# Design review: a minibinder against an RAQPRD family protein

The target was an integrative conjugative element protein of the RAQPRD family, from Betaproteobacteria.

Target sequence: MNTSVSMLPSPSPLQATPGTRVRRSWVLAVLYVALSATNAQAGDADTERENLARIASEIERVQVMVSEAAQTAPTGERVKFRYDWLLRDLGQLREGITSHVDAPRQPRPVPPLRGDYRQ

Starting binder, 70 residues: SNEREELRRRLFESLKELIKLEYPNASDDEVERMAEEKTDDAFEEFGPDGNDKLIEIFIRLVEIAILLLA

Modelled complex:
């Protein structure tokens, strides 16, 4: 009965995110929580649908801002911001909202957002 | 610059509003402390070297989150 439990040579790297890990996830959490908070308010279903459609339009405007920022982004930065990754996440958020407005059977799963847009 | 200070103030106020929605039991002092910390983090993450466009984008994302939670 010689089972050794004293061996932990390598911790699991799946859970560890060194550096400023929690703070970057905060941006993703804000966007994800916003999408998940589609509960009915004191208003009716038509009001909720109109609000969500307006929010989808606001996200589209932000996508335009991101595209414009990408065109004027400075070159030679030590860390490159990936505007394409942000545009993709915003598109997925917008799609999730639009799908919920069109078919409110259950929350439609949004693919995991990247949340980390710096390489 | 004065423009960057205005962006910082806008982000701080928007973050306070978002934090109140996420943590309705937090005191005003806790809300302000958290908003200040998150504002500092955003300027480190989105605006190194004075890239104010990324900060403006983040402010808009916070505003959108507020609309969804309110």
């Amino acid at each position: 009965m010689n089972t050794s439990v004293s061996m932990l040579p390598s911790p699991s790297p799946l859970q560890a995110t060194p550096g400023t890990r929690v703070r970057r996830s905060w941006v993703l959490a804000v966007l994800y929580v916003a999408l998940s908070a589609t509960n009915a308010q004191a208003g009716d279903a038509d009001t909720e649908r109109e609000n969500l459609a307006r929010i989808a339009s606001e996200i589209e405007r932000v996508q335009v801002m991101v595209s414009e920022a990408a065109q004027t982004a400075p070159t030679g930065e030590r860390v490159k911001f990936r505007y394409d990754w942000l545009l993709r996440d915003l598109g997925q958020l917008r799609e999730g909202i639009t799908s919920h407005v069109d078919a409110p059977r259950q929350p439609r799963p949004v693919p995991p957002l990247r949340g980390d847009y710096r390489q | 610059s004065n423009e960057r200070e205005e962006l910082r103030r806008r982000l701080f106020e928007s973050l306070k509003e978002l934090i109140k929605l996420e943590y309705p039991n937090a005191s005003d002092d806790e809300v302000e402390r958290m908003a200040e910390e998150k504002t500092d983090d955003a300027f480190e993450e989105f605006g190194p070297d004075g890239n104010d466009k990324l900060i403006e984008i983040f402010i808009r994302l916070v505003e959108i989150a507020i609309l969804l939670l309110a």

The site was largely helical and hydrophobic. The binder's third helix lay along target I55, I59, V62, M65 and V66 and reached target F81 and Y83, while all three binder helices met target W26. Salt bridges joined binder E45 to target R24 and binder R60 to target E58.

All structures here were modelled, so every effect on binding is a prediction rather than a measurement. Each mutant carried swaps in the binder and was compared with the current lead, the best design up to that point.

## 1. L68→A

L68→A, in helix 3, was predicted to favor binding. Leucine had rested against target A34 and I55, and alanine kept both partners. The contacts alone did not explain the gain, though a methyl group may have fitted more easily between the two target helices. This mutant became the current lead.

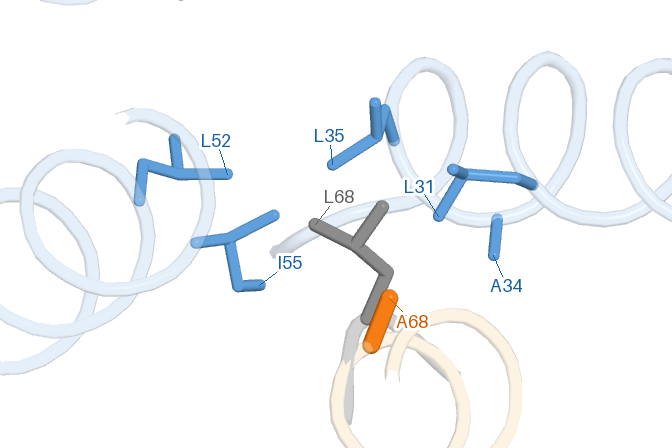
L68→A beside target A34 and I55, with the old side chain gray, the new one orange and target residues blue. Only one of the repeated predictions is pictured each time, with dashes for its possible hydrogen bonds; the text counts only contacts that most of the models share.

## 2. L15→V/K20→R/K38→M/A68→L

For L15→V/K20→R/K38→M/A68→L, binding was expected to be weaker than the current lead's. Binder V15 and M38 stayed against target W26, with M38 adding a backbone hydrogen bond, and position 20 remained outside the interface. The restored leucine touched target A37 as well as A34 and I55. Undoing the previous gain was the likeliest cause, although the other swaps may have contributed. None was kept.

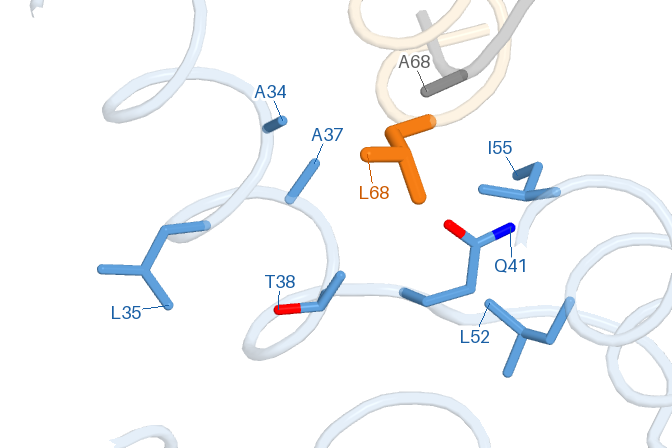
A68→L among target A34, A37 and I55.

## 3. E45→F

Carrying E45→F, the binder formed a far weaker predicted interaction than the current lead. The helix 2 glutamate had only grazed target R24 and R118, and the mutant could not be placed reliably on the target. An acid plausibly suited this arginine-rich edge better than a nonpolar ring. E45 stayed.

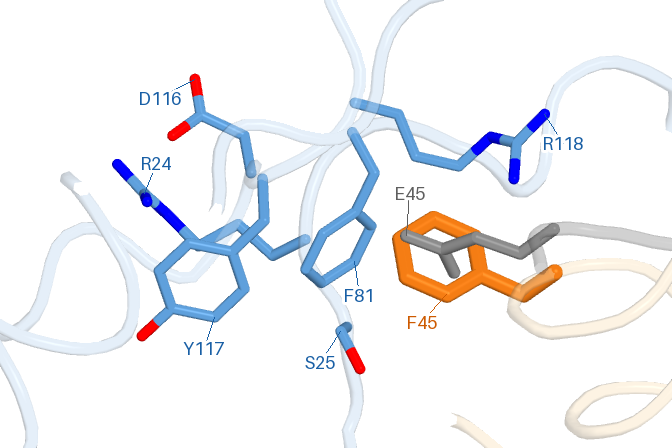
E45→F near target R24, S25 and R118.

## 4. K38→R/F46→Y/L67→M

Together, K38→R/F46→Y/L67→M favored binding in the prediction. Binder R38 still lay against target W26, and Y46, in the loop before helix 3, kept an aromatic contact with target F81. Binder L67 had leaned on target I55, whereas methionine lightly brushed R54, I55 and E58. These small differences did not reveal which swap helped. All three entered the current lead.

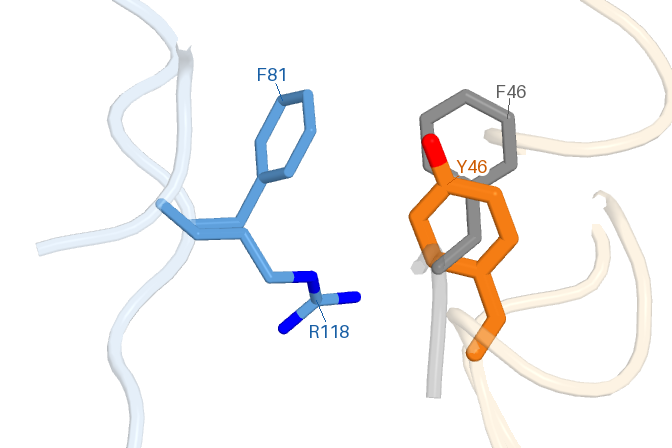
F46→Y beside target F81 and R118.

## 5. D49→N

The D49→N mutant was expected to bind on par with the current lead. The loop aspartate had no lasting target contact, and asparagine only just reached target E77. Elsewhere, binder E56 met target M65 and binder M67 settled against target I55. Removing a negative charge near a glutamate might have eased repulsion, but no net benefit appeared, and the swap was left out.

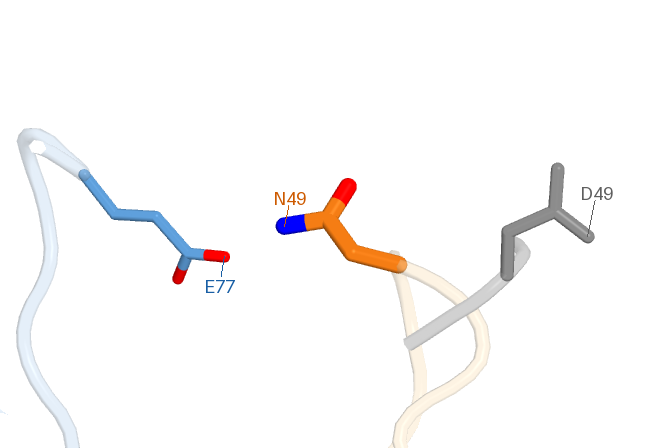
D49→N near target E77, with the old binder laid onto the new pose.

## 6. E22→Q

With E22→Q, the binder's modelled interaction matched that of the current lead. Both side chains lay against target V30 from helix 1, suggesting that this contact depended little on charge. Binder M67 also picked up contacts with target I55 and E58. The current lead was unchanged.

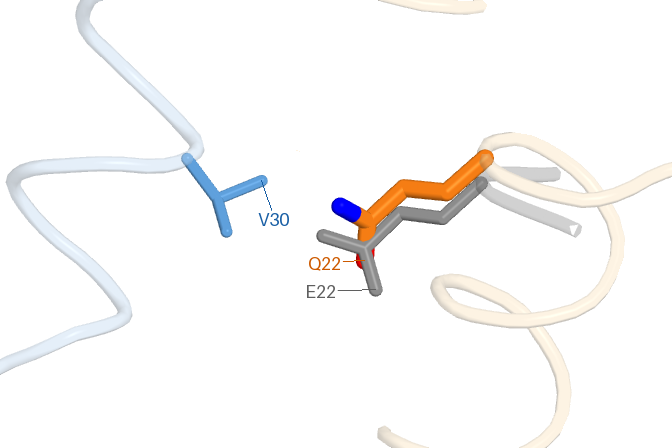
E22→Q beside target V30.

## 7. N2→P/L15→V/D49→N/F58→W

The combination N2→P/L15→V/D49→N/F58→W was predicted to favor binding. In the current lead, F58 on helix 3 had lacked a stable partner, but the larger tryptophan reached target V27 and L86. Binder P2 stayed clear of the target, V15 kept the contact with target W26, and N49 skimmed target E77. Binder R38 gained a backbone hydrogen bond with target W26, and binder K53 a hydrogen bond to target T72.

Better hydrophobic filling at position 58 was a reasonable explanation, particularly as D49→N had been neutral alone, but no mutant isolated it. All four swaps were carried forward.

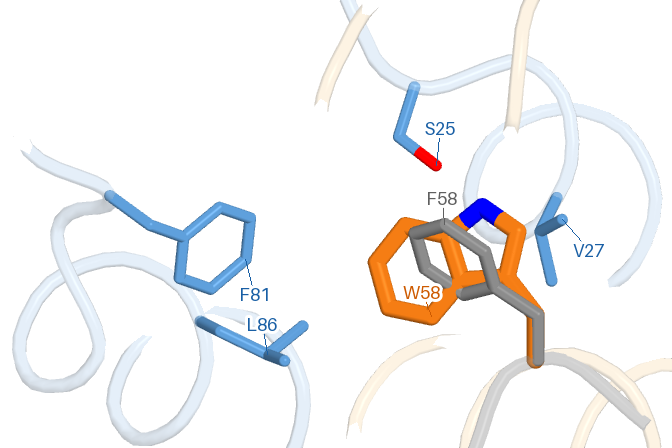
F58→W among target V27, F81 and L86.

## 8. N51→Y/A65→I/L69→H

For N51→Y/A65→I/L69→H, expected binding was far weaker than the current lead's. Binder loop residue 51 traded its hydrogen bond to target Y83 for packing against P74, F81 and Y83. On helix 3, A65 had touched target L31, and isoleucine extended to V27 and V30 as well. Binder H69 remained on target A34.

Although some packing appeared elsewhere, binder W58 lost target L86 and binder R38 lost its backbone hydrogen bond. The added bulk may have disturbed the fit, and the missing bond to Y83 may also have mattered. The mutant was dropped.

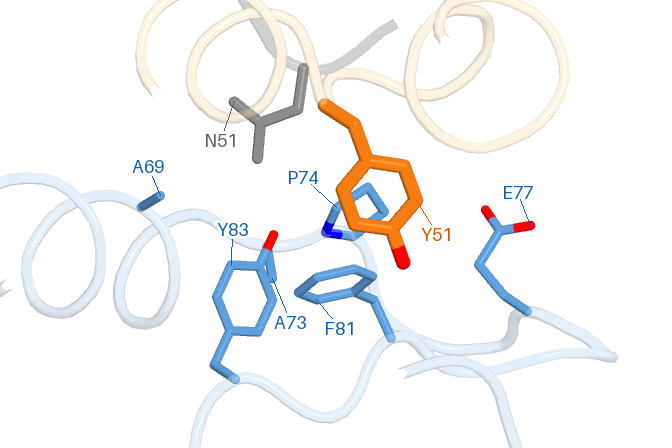
N51→Y near target P74, F81 and Y83.

## 9. D29→E/R38→G/N49→D

Carrying D29→E/R38→G/N49→D, the binder had a far weaker computed interaction than the current lead. No dependable model of the complex emerged. Binder D29 had been off the interface and position 49 had seemed indifferent in mutant 5, so suspicion fell on R38→G. Glycine removed a side chain that covered target W26 and could also have destabilized helix 2. The swaps were discarded.

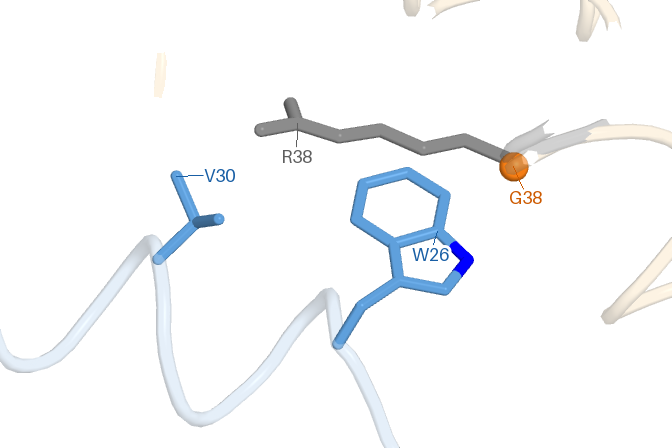
R38→G beside target W26 and V30, with the mutant laid onto the earlier design's pose.

## 10. E22→S/R38→F/E45→D

E22→S/R38→F/E45→D had a neutral predicted influence on binding. The binder shifted, with F38 spreading over target V22, R23, R24, W26 and V27, and D45 forming a salt bridge with target R24. In exchange, the short S22 made only glancing contacts, position 38 lost its backbone hydrogen bond, and binder V15, L18 and L61 left target W26, V30 and V27, respectively. Gains and losses apparently cancelled, and the current lead stood.

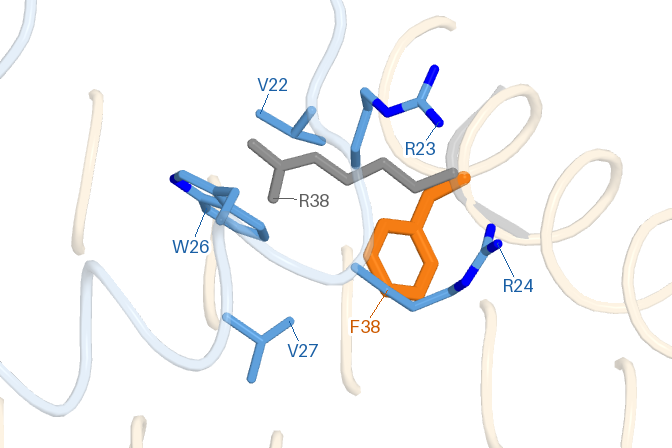
R38→F among target V22, R23, R24, W26 and V27, with the old binder laid onto the new pose.

## 11. N49→Y/I57→V/L69→W

The N49→Y/I57→V/L69→W mutant was expected to bind more weakly than the current lead. Binder Y49 only brushed target P74 and E77, V57 retained target M65 and V66, and W69 reached target V33 as well as A34. Binder N51 and R60 gained contacts, while K53 lost its hydrogen bond to target T72. Valine may have filled its hydrophobic patch less fully than isoleucine, but the new rings could equally have been responsible. Nothing was retained.

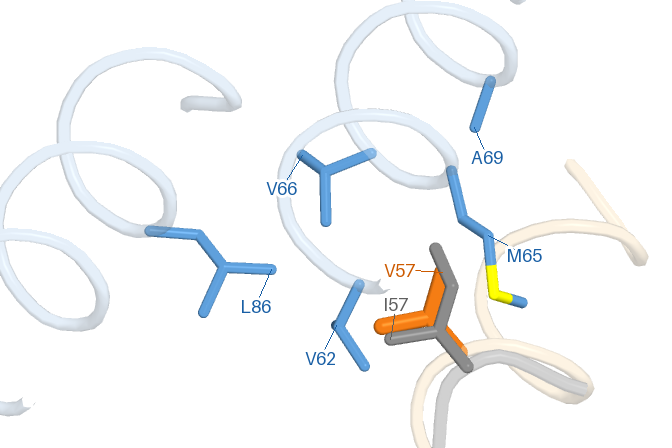
I57→V against target V62, M65 and V66.

## 12. R38→Q/L54→V/L61→Y

With R38→Q/L54→V/L61→Y, the predicted interaction was far weaker than that of the current lead. The mutant's placement was uncertain, leaving only the old contacts as clues. Binder R38 had covered target W26, L54 had met target F81 and Y83, and L61 had sat between target V27 and V62. Tyrosine may have been too large and polar for that central space, though the other swaps also altered interface residues. The mutant was set aside.

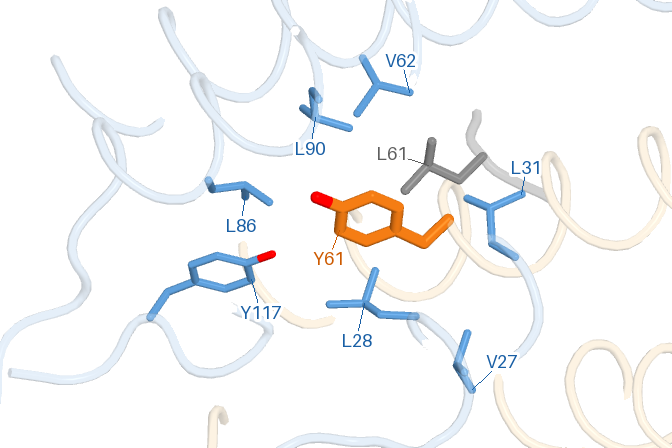
L61→Y among target V27, L28, L31 and V62.

## 13. V15→F/N51→V/M67→Y

V15→F/N51→V/M67→Y was predicted to strongly disfavor binding. Binder F15 remained on target W26, and Y67 lay against target R54 and I55 while hydrogen bonding to the target's own N51. Valine at binder position 51, however, lost the bond to target Y83 and found no replacement. Binder R38 also lost its backbone hydrogen bond, and binder L61 moved from target V27 to L28. As in mutant 8, removing the loop asparagine accompanied a large decline without being its proven cause. The current lead was kept.

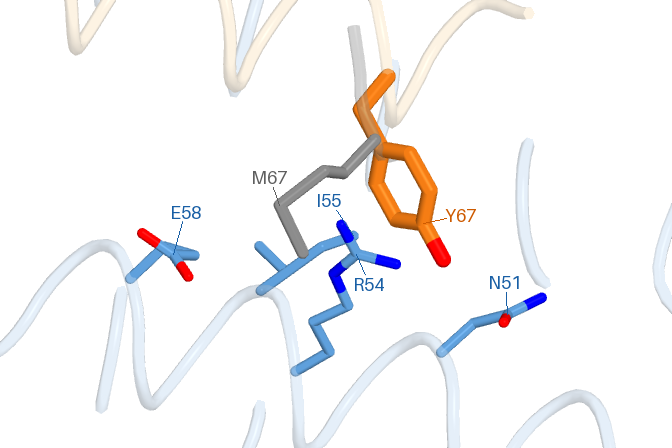
M67→Y beside target N51, R54, I55 and E58.

## 14. E22→Q/A42→G/W58→F

For E22→Q/A42→G/W58→F, expected binding was on par with the current lead's. Binder Q22 kept target V30, and position 42 on helix 2 remained marginal to target W26. Phenylalanine at 58 gave up target L86 but touched W26 and V27, while binder L18 and L61 gained target W26 and L28. Tryptophan therefore seemed dispensable in this setting, a caution against crediting it alone for mutant 7. The swaps were not adopted.

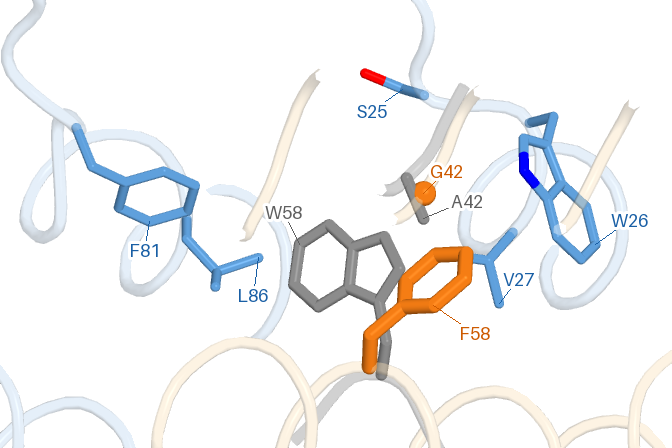
W58→F and A42→G near target W26, V27 and L86.

## 15. L18→F

Carrying L18→F, the binder formed a weaker modelled interaction than the current lead. Both residues touched target V30, but binder E22, one turn along helix 1, lost its own contact with V30. The rigid ring may have crowded its neighbor away without gaining a new partner. Leucine stayed.

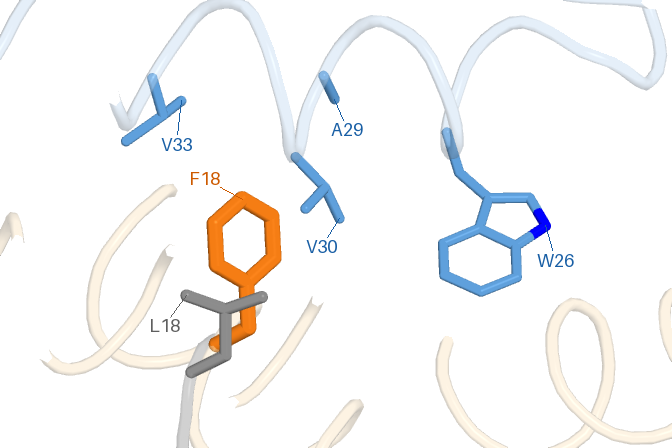
L18→F beside target W26, V30 and V33.

## 16. A65→Y

A65→Y, on the binding face of helix 3, strongly disfavored binding in the prediction. Alanine had tucked against target L31, whereas tyrosine lay over V30, V33 and A34. Binder E22 and L69 lost target V30 and A34, so the ring appeared to displace existing contacts. Together with mutant 8, this suggested that position 65 had room only for a small side chain. Alanine was retained.

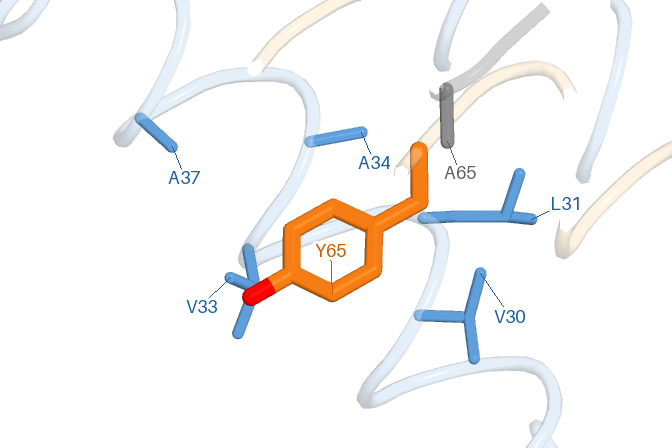
A65→Y among target V30, L31, V33 and A34.

## 17. E22→F/A42→K/I57→L/L69→E

The E22→F/A42→K/I57→L/L69→E mutant was expected to bind far more weakly than the current lead. It gave no trustworthy bound structure, so the cause remained open. The swaps put charges where binder A42 had bordered target W26 and binder L69 had touched target A34, both plausibly poor matches for nonpolar surfaces. They also reshaped the side chains facing target V30, M65 and V66. None went forward.

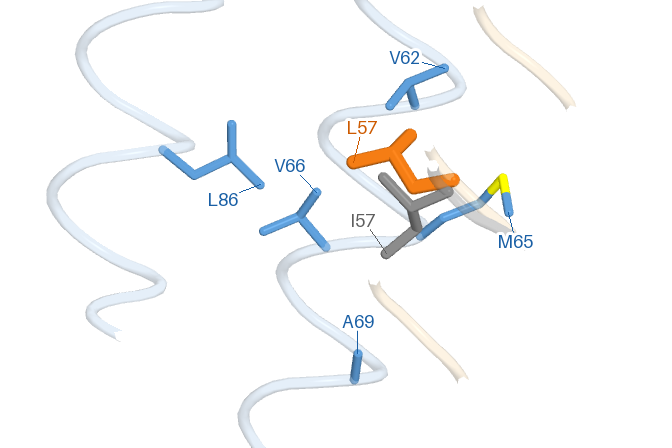
I57→L near target M65 and V66, with the mutant laid onto the earlier design's pose.

## 18. R38→K/L54→Y/W58→Y

With R38→K/L54→Y/W58→Y, the binder's predicted interaction was stronger than that of the current lead. Binder Y58 lost target L86 but stayed against V27 and hydrogen bonded to its backbone. Binder Y54 kept target F81 though not Y83, and K38 covered target W26 without the earlier backbone bond.

Binder L18 and I19 closed onto target W26 and binder E45 hydrogen bonded to target S25, while binder K53 and V62 released target T72 and W26. Tyrosine's pairing of a ring with a polar hydroxyl may have suited position 58, but the credit belonged to the set. All three swaps were kept.

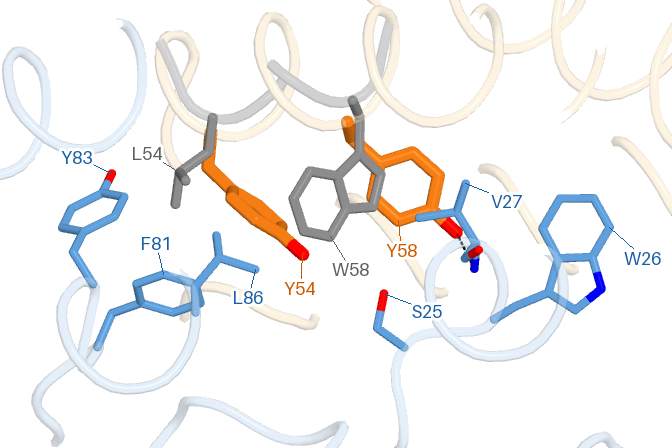
W58→Y and L54→Y among target V27, F81 and Y83.

## The final design and what the target wants

Mutant 18 was the best design overall, with a confidently modelled interface and far better predicted binding than the start. Its net changes were N2→P/L15→V/F46→Y/D49→N/L54→Y/F58→Y/L67→M/L68→A.

Final sequence: SPEREELRRRLFESVKELIKLEYPNASDDEVERMAEEKTDDAFEEYGPNGNDKYIEIYIRLVEIAIMALA

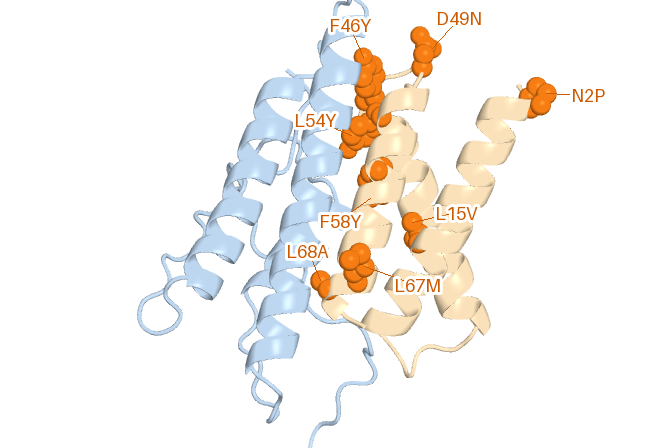
The final complex, with the target pale blue, the binder pale orange and side chains that differ from the start as orange spheres.

The predictions favored a closely fitted, hydrophobic helix 3. Aliphatic binder residues I57, L61 and I64 covered target V27, L31, I59, V62, M65 and V66, and single swaps supported alanine at binder positions 65 and 68. Position 58 accommodated several aromatics, with tyrosine also bonding to the target backbone, while binder Y46 and Y54 met target F81.

Around target W26 and V30, the favored binder had aliphatic residues at 15, 18 and 19 and lysine or arginine at 38, where phenylalanine was tolerated in one combination. Binder position 22 did not need its charge, while an acid appeared to suit position 45, near target R24 and S25.

The clearest swaps to avoid were L18→F, E45→F and A65→Y, each predicted to weaken binding alone. Glycine at binder position 38 and replacements of binder N51, I57, L61 or L69 fared poorly but were tried only in combinations, so those warnings are less certain. Larger side chains often touched more of the target while predicted binding fell, suggesting that added bulk is worth trying only where the surrounding fit can accommodate it.